Scientist: The target is a helix-turn-helix transcriptional regulator from Bdellovibrionota, possibly just one domain of it: MSKIKLQDILKVELKVRKLTLNSLAKECSIPPSVLHGWLHGTLPSAKNLHHVKTLSEHLEISIDKLLFGGRASEQQKLILFQSTFTDGKAQYKVTVEKIN

The starting binder is a nanobody, numbered sequentially along its chain: DVQLVESGGGSVQAGGSLRLSCAASGKTRDIFLIGWFRQAPGKEREGVAAGLWNYDLGYYADSVKGRFTVSLDNAENTVYLQMNSLKPEDTALYYCAAVTKDVDDIFSAEEYDYWGQGTQVTVSS

Co-folded model of the target and the binder:
Amino acid sequence: MSKIKLQDILKVELKVRKLTLNSLAKECSIPPSVLHGWLHGTLPSAKNLHHVKTLSEHLEISIDKLLFGGRASEQQKLILFQSTFTDGKAQYKVTVEKIN
Amino acid sequence: DVQLVESGGGSVQAGGSLRLSCAASGKTRDIFLIGWFRQAPGKEREGVAAGLWNYDLGYYADSVKGRFTVSLDNAENTVYLQMNSLKPEDTALYYCAAVTKDVDDIFSAEEYDYWGQGTQVTVSS
């Protein structure tokens, strides 16, 4: 089942930006208690959903990615090898696929 | 356990592009982060890119920001590193690595538990 991914993103964003929870709260003007709850697995509520938008804008991460992780590439075929290279004149893409 | 296999390395002239692949197998649902690391001859292994497993969200070292992009194919359990505008200083053995727990520094090789064998990238002038 899909989970809300906000907790995981907050953990990583704090580390990447070298911020404490309180510093991020101050930068976003989000109550520290709201961020603390999210960092520990509390889901956003109707009362604090506007803070999700604020966080999204500050981190420059879309709300879809912030809450649900976005979507990855489509599942299609088993690719054994894929690379792009150039010979100085043209760019080439090589794809090797397993065909069932 | 988690197994990782890199592919897609090769030789390219400066300004060119390459796309690396990292296929994950085993207990892939336990993965928290996937990272891309590189090691040039005579240098220490350095983190260049990382992403949360099953997210379309990447993080980058300053030296590669704007040139490298991480993406994930959930169906194939495969992470890609698209490398554009390559420079000779990008020449290195590139590794993907995985960790199943939270870490203090997403670019610290010492915090990653599972490693691939590496794939060579060579960028000539």

Which part of the target matters here?

Colleague: The site combines helical residues D8, I9, K11, V12, E13, K15, V16, K65 and F68 with loop residues K5, I61, G69, G70 and R71, a mix of hydrophobic and charged groups. All structures and binding effects here are model predictions, so experiments could disagree. Each variant is compared with its parent, the best design up to that point.

Scientist: Does L57→F, in CDR2, loosen the binder's predicted hold on the target?

Colleague: No, the predicted hold is about the same. Neither the starting design nor this variant settles into a reliable pose, so there are no contacts to compare. The start remains the parent.

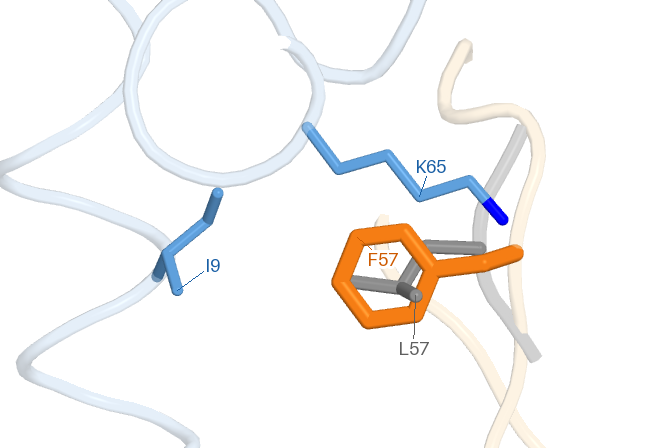
L57→F near target I9 and K65, with the old binder overlaid on the new pose, the old side chain gray, the new one orange and target residues blue. In every panel, a dashed line is a polar contact in that particular model; some don't hold up in repeat predictions, and the text doesn't count them.

Scientist: Say whether D104→S, in CDR3, raises predicted binding.

Colleague: It doesn't; predicted binding is flat. Removing the negative charge leaves the placement just as uncertain, and the substitution is dropped.

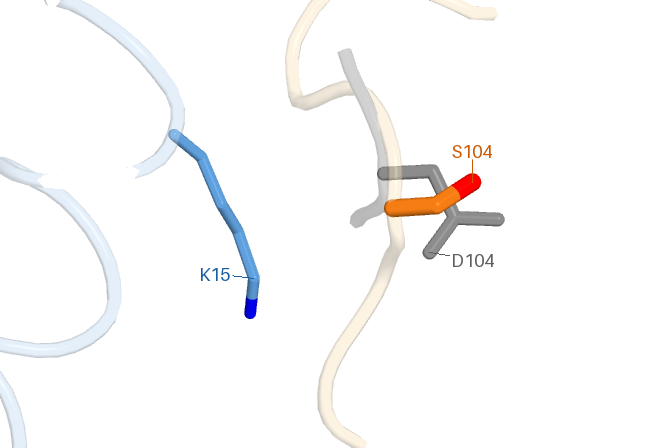
D104→S beside target K15.

Scientist: Is Y55→Q/Y59→I likely to hurt the interaction?

Colleague: Yes, it is predicted to hurt. CDR2 loses two aromatic rings at once, and without a dependable pose neither loss can be singled out. Both tyrosines stay.

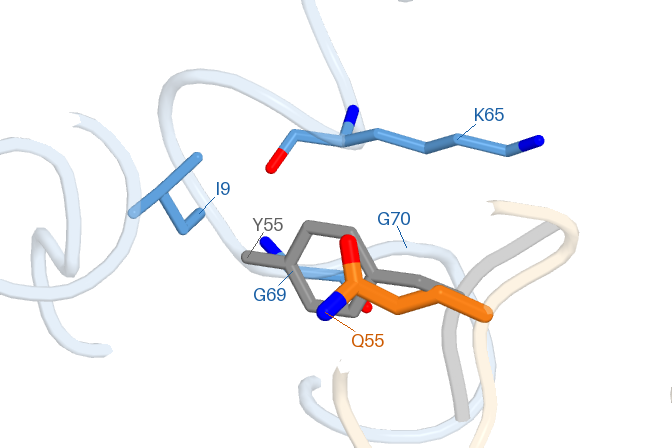
Y55→Q with target I9, K65, G69 and G70, the old binder overlaid on the new pose.

Scientist: Is the I106→Y variant, in CDR3, an improvement over the parent?

Colleague: No, it's a predicted step backward. Tyrosine is bulkier and more polar than isoleucine, but the binder's position is still unresolved, so contacts offer no explanation. I106 stays.

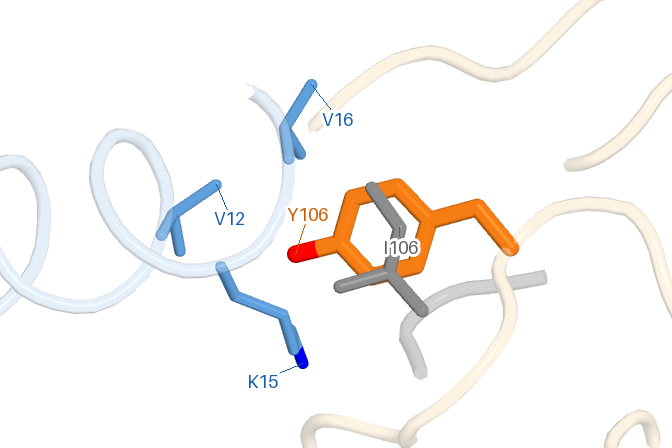
I106→Y with target V12, K15 and V16.

Scientist: Does Y55→T improve predicted binding, or is it a liability?

Colleague: It improves predicted binding greatly. The tyrosine version has no clear placement, whereas this one docks with T55 against target K5 and G69. A short, branched side chain plausibly lets CDR2 lie close to the target's loops where a large ring cannot. This variant becomes the parent.

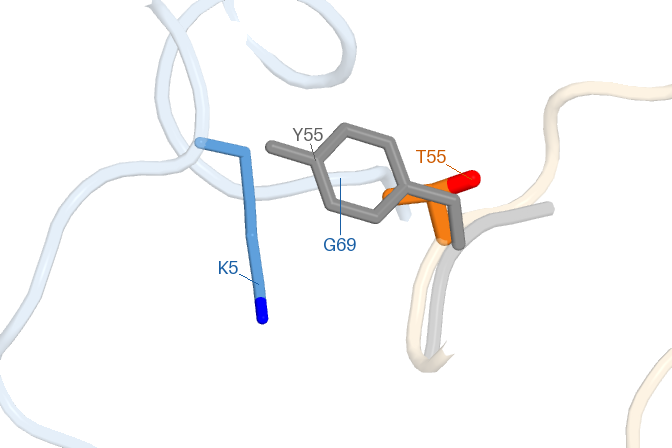
Y55→T with target K5 and G69, the old binder overlaid on the new pose.

Scientist: Does L57→W weaken the hold?

Colleague: Yes, the predicted hold is far weaker. The parent's L57 rests against target I9 and I61, a hydrophobic patch, and with tryptophan the pose becomes uncertain again. The double ring is probably too large for that space, so it is not kept.

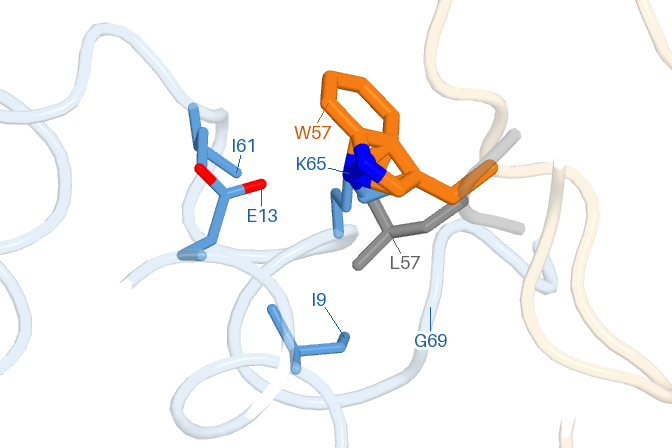
L57→W with target I9, I61, K65 and G69.

Scientist: Does N54→D/L57→F raise binding?

Colleague: It does, in the prediction. Binder N54 only grazes target K5, F68 and G69, while D54 forms a salt bridge with K5. F57 keeps leucine's contacts with target I9 and I61 and adds K65 and G69. The pose shifts, so that the backbones of binder T55 and L72 hydrogen-bond to target R71, while binder D56 loses its packing on target K65.

Complementary charge and fuller packing could both contribute, and the two can't be separated. L57→F alone makes no predicted difference earlier, but that is in a binder without a settled pose. Both substitutions carry forward.

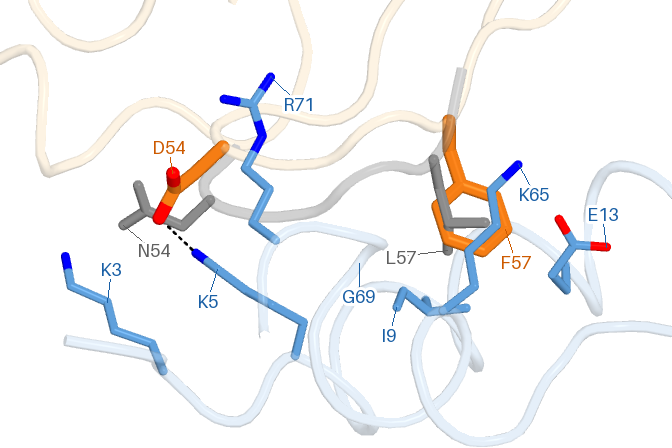
N54→D/L57→F with target K5, I9, K65, G69 and R71.

Scientist: Is D104→L likely to harm the interaction?

Colleague: No, the predicted interaction stays about the same. Aspartate and leucine both just brush target K15, which suggests that a hydrophobic side chain finds little to bury here. The parent keeps D104.

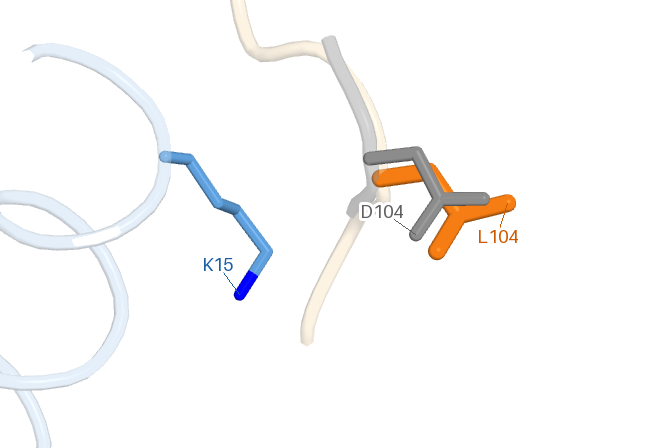
D104→L beside target K15.

Scientist: Is the F57→V variant better than the parent?

Colleague: No, it's predicted to be worse. Valine still touches target I9 and G69 but loses I61 and K65, so it probably underfills the patch. Binder D104 gains a salt bridge with target K15, and binder I106 meets target V16, but these evidently don't compensate. F57 stays.

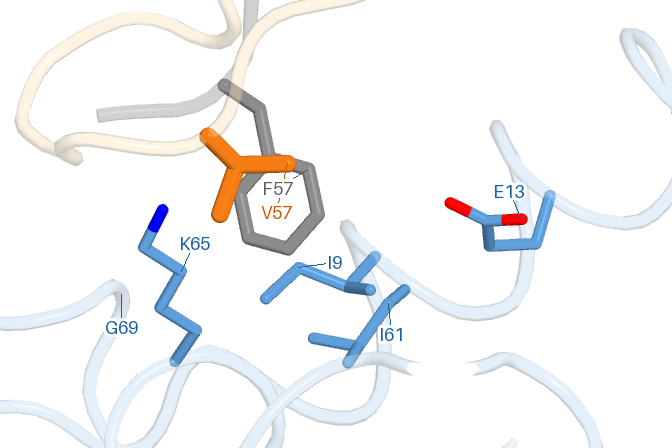
F57→V with target I9, I61, K65 and G69.

Scientist: Is W53→F/Y59→W, both in CDR2, a gain or a liability?

Colleague: It's a predicted liability. Binder W53 lightly touches target K5, while F53 makes no consistent contact. Y59 lies against target V12, E13 and V16 and hydrogen-bonds to E13; W59 keeps that bond and both valines but loses the packing on E13.

Elsewhere, binder F57 gains a backbone hydrogen bond with target G69, and binder I106 reaches target V12 and V16. However, both backbone bonds to target R71 disappear, as does binder D102's packing on target K11. Either substitution could be responsible, and neither is kept.

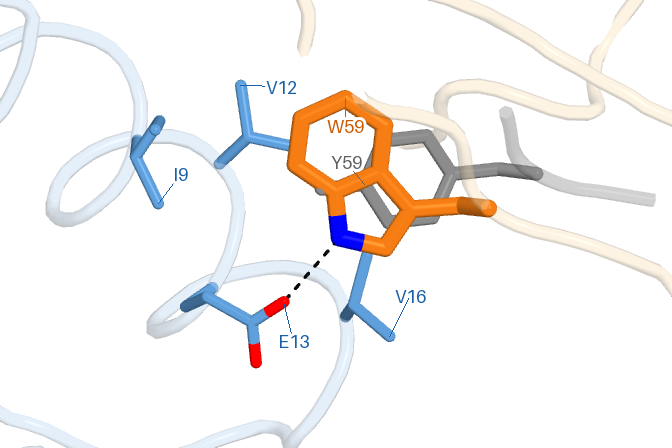
Y59→W with target I9, V12, E13 and V16.

Scientist: Does T55→A reduce the binder's grip?

Colleague: Yes, the predicted grip falls sharply. Alanine retains target G69 but loses threonine's packing on K5 and its backbone hydrogen bond to R71. Binder L72 also lets go of target R71, and binder D102 of target K11, although binder I106 gains target V16. Smallness alone therefore seems insufficient: threonine may be just large enough to reach K5 and hold the loop in position. It stays.

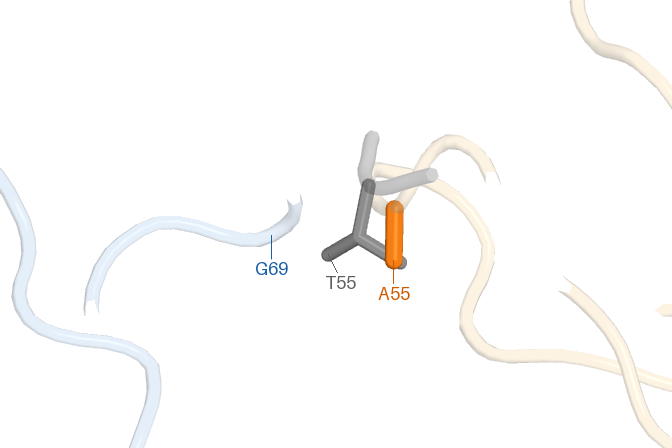
T55→A with target G69, the old binder overlaid on the new pose.

Scientist: Say whether Y59→E strengthens binding.

Colleague: It doesn't; it lowers predicted binding greatly, and no reliable pose remains. Tyrosine covers target V12 and V16 while hydrogen-bonding to E13. Glutamate removes the ring and would put a negative charge near that acidic residue, both plausible causes. Y59 stays.

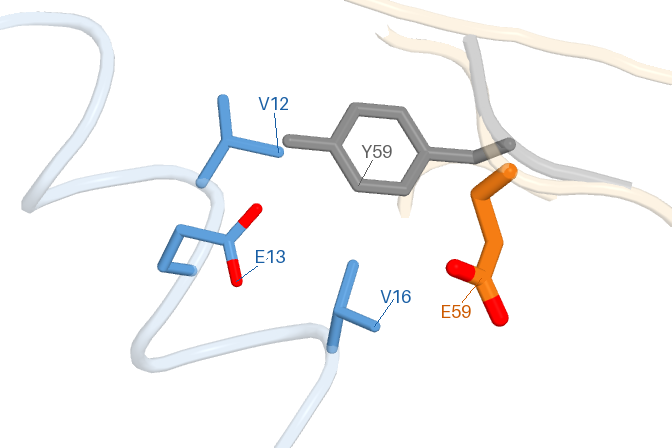
Y59→E with target V12, E13 and V16, the variant overlaid on the earlier design's pose.

Scientist: Would D104→Y hurt the interaction?

Colleague: No, it is expected to stay much the same. The ring makes only the glancing contact with target K15 that aspartate does, so the extra surface appears unused. The parent is unchanged.

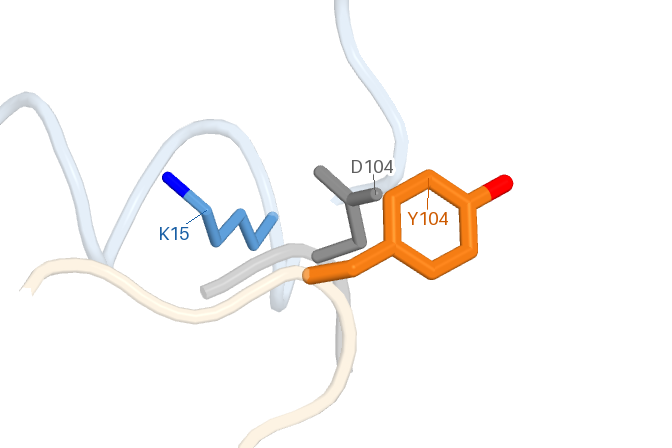
D104→Y beside target K15.

Scientist: Does the F57→Y variant improve on the parent?

Colleague: No, it's a large predicted step backward. Tyrosine keeps all of phenylalanine's partners, target I9, I61, K65 and G69, and even adds a hydrogen bond to the K65 backbone, so the contacts don't explain the drop. One possibility is that placing a hydroxyl in this snug, hydrophobic spot costs more than the bond repays. F57 stays.

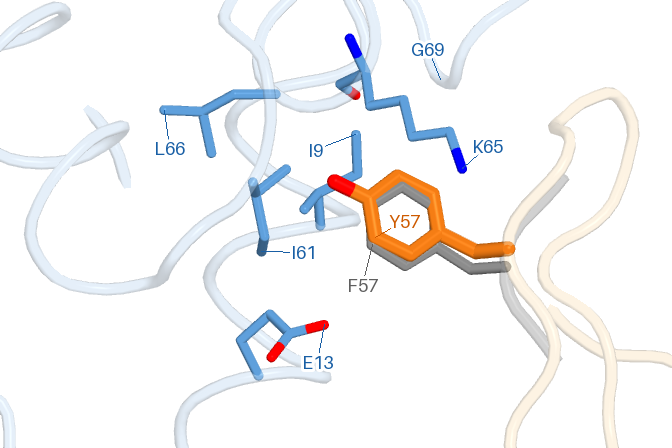
F57→Y with target I9, I61, K65, L66 and G69.

Scientist: Does D104→E help binding, or hinder it?

Colleague: Neither; it's predicted to be neutral. The longer acid still only skims target K15. With serine, leucine and tyrosine also making little difference, binder position 104 looks peripheral, and aspartate remains.

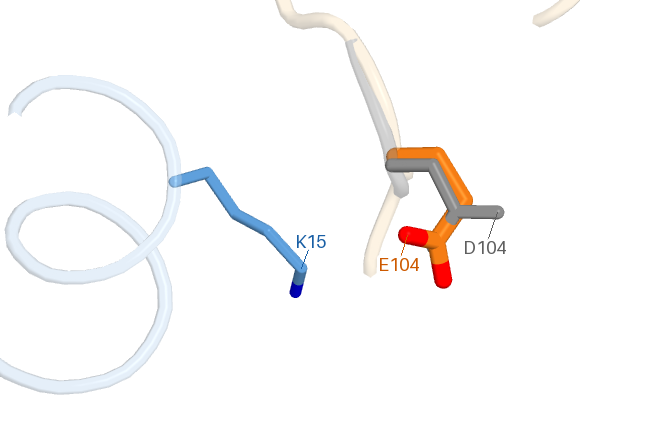
D104→E beside target K15.

Scientist: Does L52→I, in CDR2, loosen the hold?

Colleague: No, the predicted hold becomes firmer. Leucine sits against target D8 and I9, whereas isoleucine sits against I9 and V12, trading a charged neighbor for a hydrophobic one. The backbone of binder W53 also gains a hydrogen bond to target K5. Branching closer to the backbone seems to suit this helix face, and the variant becomes the parent.

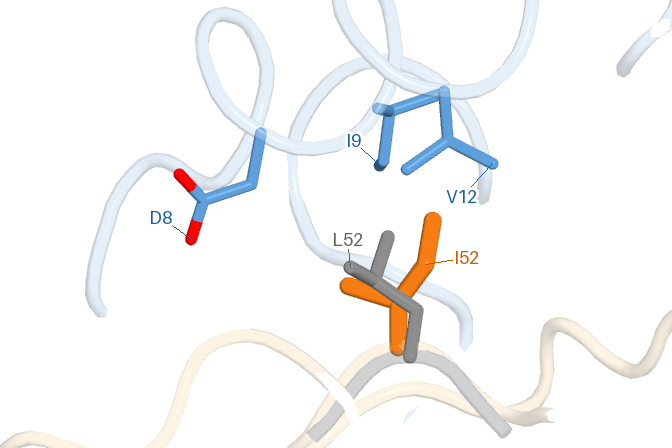
L52→I with target D8, I9 and V12.

Scientist: Does F57→I/Y59→M raise binding?

Colleague: It doesn't; predicted binding is much lower. I57 keeps target I9 and K65 but loses I61 and G69. M59 keeps target V12 and V16 but neither touches nor hydrogen-bonds to E13. Binder F32 loses its contact with target K11, and binder W53 and T55 lose theirs with target K5, although binder D54 regains a salt bridge to K5. Removing both rings seems to loosen the wider interface, and the pair is discarded.

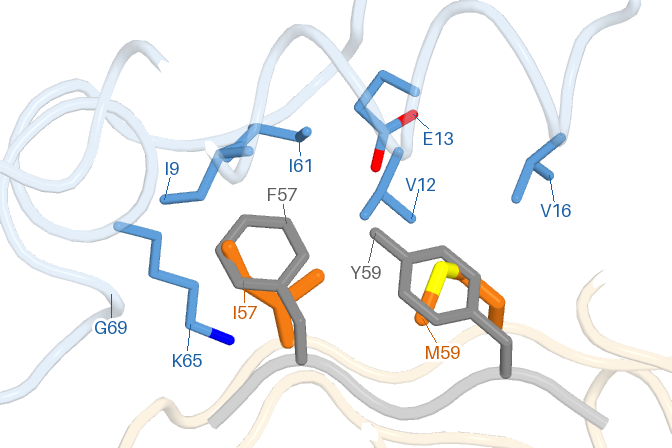
F57→I/Y59→M with target I9, V12, E13, V16, I61, K65 and G69.

Scientist: Is F57→I alone likely to hurt?

Colleague: Yes, it is predicted to hurt, though less than the pair. Isoleucine again misses target I61 and G69, the pose shifts, and binder D56 comes off target G70. Like valine, it seems unable to span the patch. The milder loss suggests that Y59→M adds its own cost in the double variant. F57 stays.

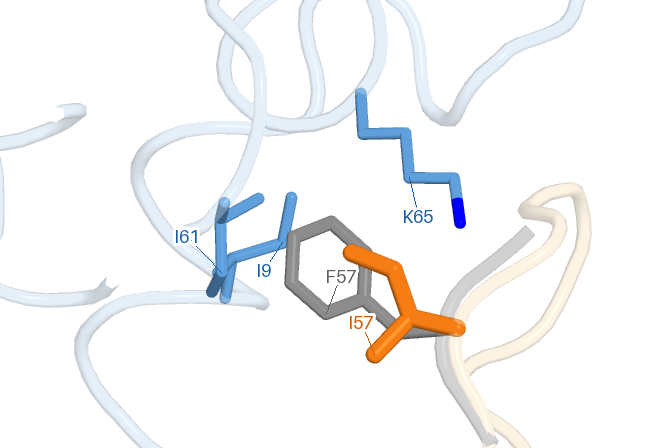
F57→I with target I9, I61 and K65, the old binder overlaid on the new pose.

Scientist: Is the F32→R/F57→N variant an improvement?

Colleague: No, it's far worse in the prediction. F32, in CDR1, lies against target D8, K11 and V12; arginine loses that packing and brings a positive charge close to K11. N57 gives up phenylalanine's packing for a hydrogen bond to the target's K65 backbone.

Binder D54 gains a salt bridge with target K5, and binder D56 picks up target K65 and R71 while leaving G70. The bond from binder W53 to target K5 and the salt bridge from binder D102 to target K15 both break. Repulsion and lost hydrophobic contact are each plausible causes, but their shares are unknown. Neither substitution is kept.

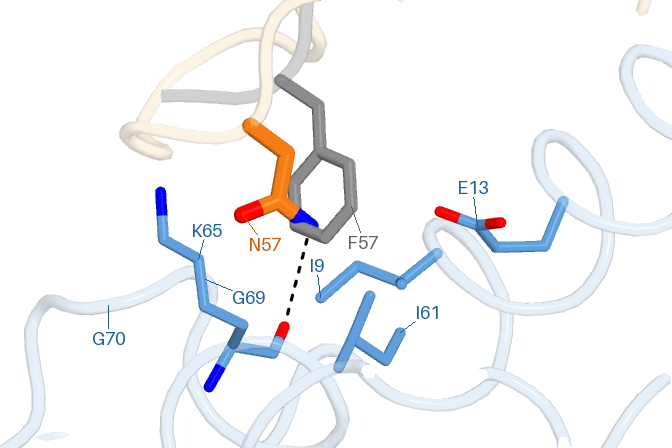
F57→N with target I9, I61, K65, G69 and G70.

Scientist: Which design is best overall, and what does this target want from a binder?

Colleague: The best carries L52→I/N54→D/Y55→T/L57→F, all in CDR2. It has a confidently modelled interface and far better predicted binding than the start: DVQLVESGGGSVQAGGSLRLSCAASGKTRDIFLIGWFRQAPGKEREGVAAGIWDTDFGYYADSVKGRFTVSLDNAENTVYLQMNSLKPEDTALYYCAAVTKDVDDIFSAEEYDYWGQGTQVTVSS

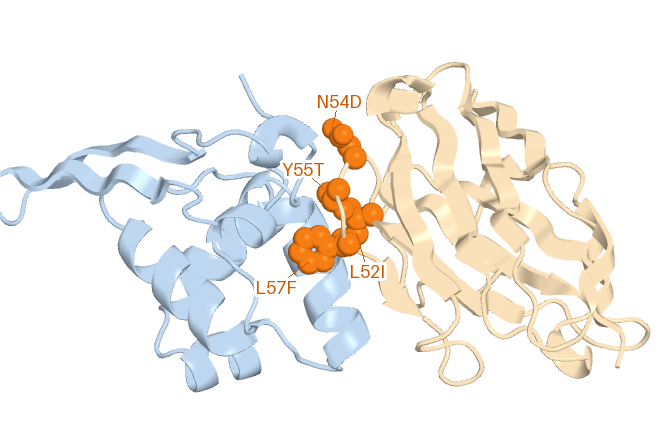
The final complex, with the target pale blue, the binder pale orange and side chains that differ from the start as orange spheres.

Colleague: The predictions favor closely fitted hydrophobic side chains at the center. That means isoleucine at binder position 52 against target I9 and V12, phenylalanine at 57 across target I9, I61, K65 and G69, and tyrosine at 59 covering target V12 and V16 while bonding to E13. Position 55 suits a compact threonine between target K5 and G69. Binder F32 and I106 add further packing on target V12.

Around that core, the model places acids against the target's basic residues. Binder D54 and D56 pair with R71 in this design, D54 having switched from K5, and binder D102 pairs with K15. The backbones of binder W53, D56 and V103 bond to target K5, G69 and K15, respectively. Binder position 104 tolerates varied chemistry.

The predictions argue against tryptophan, tyrosine or short branched residues at binder position 57, tyrosine or alanine at 55, and glutamate at 59. A positive charge at 32, beside target K11, is also suspect, though it appears only in a double substitution.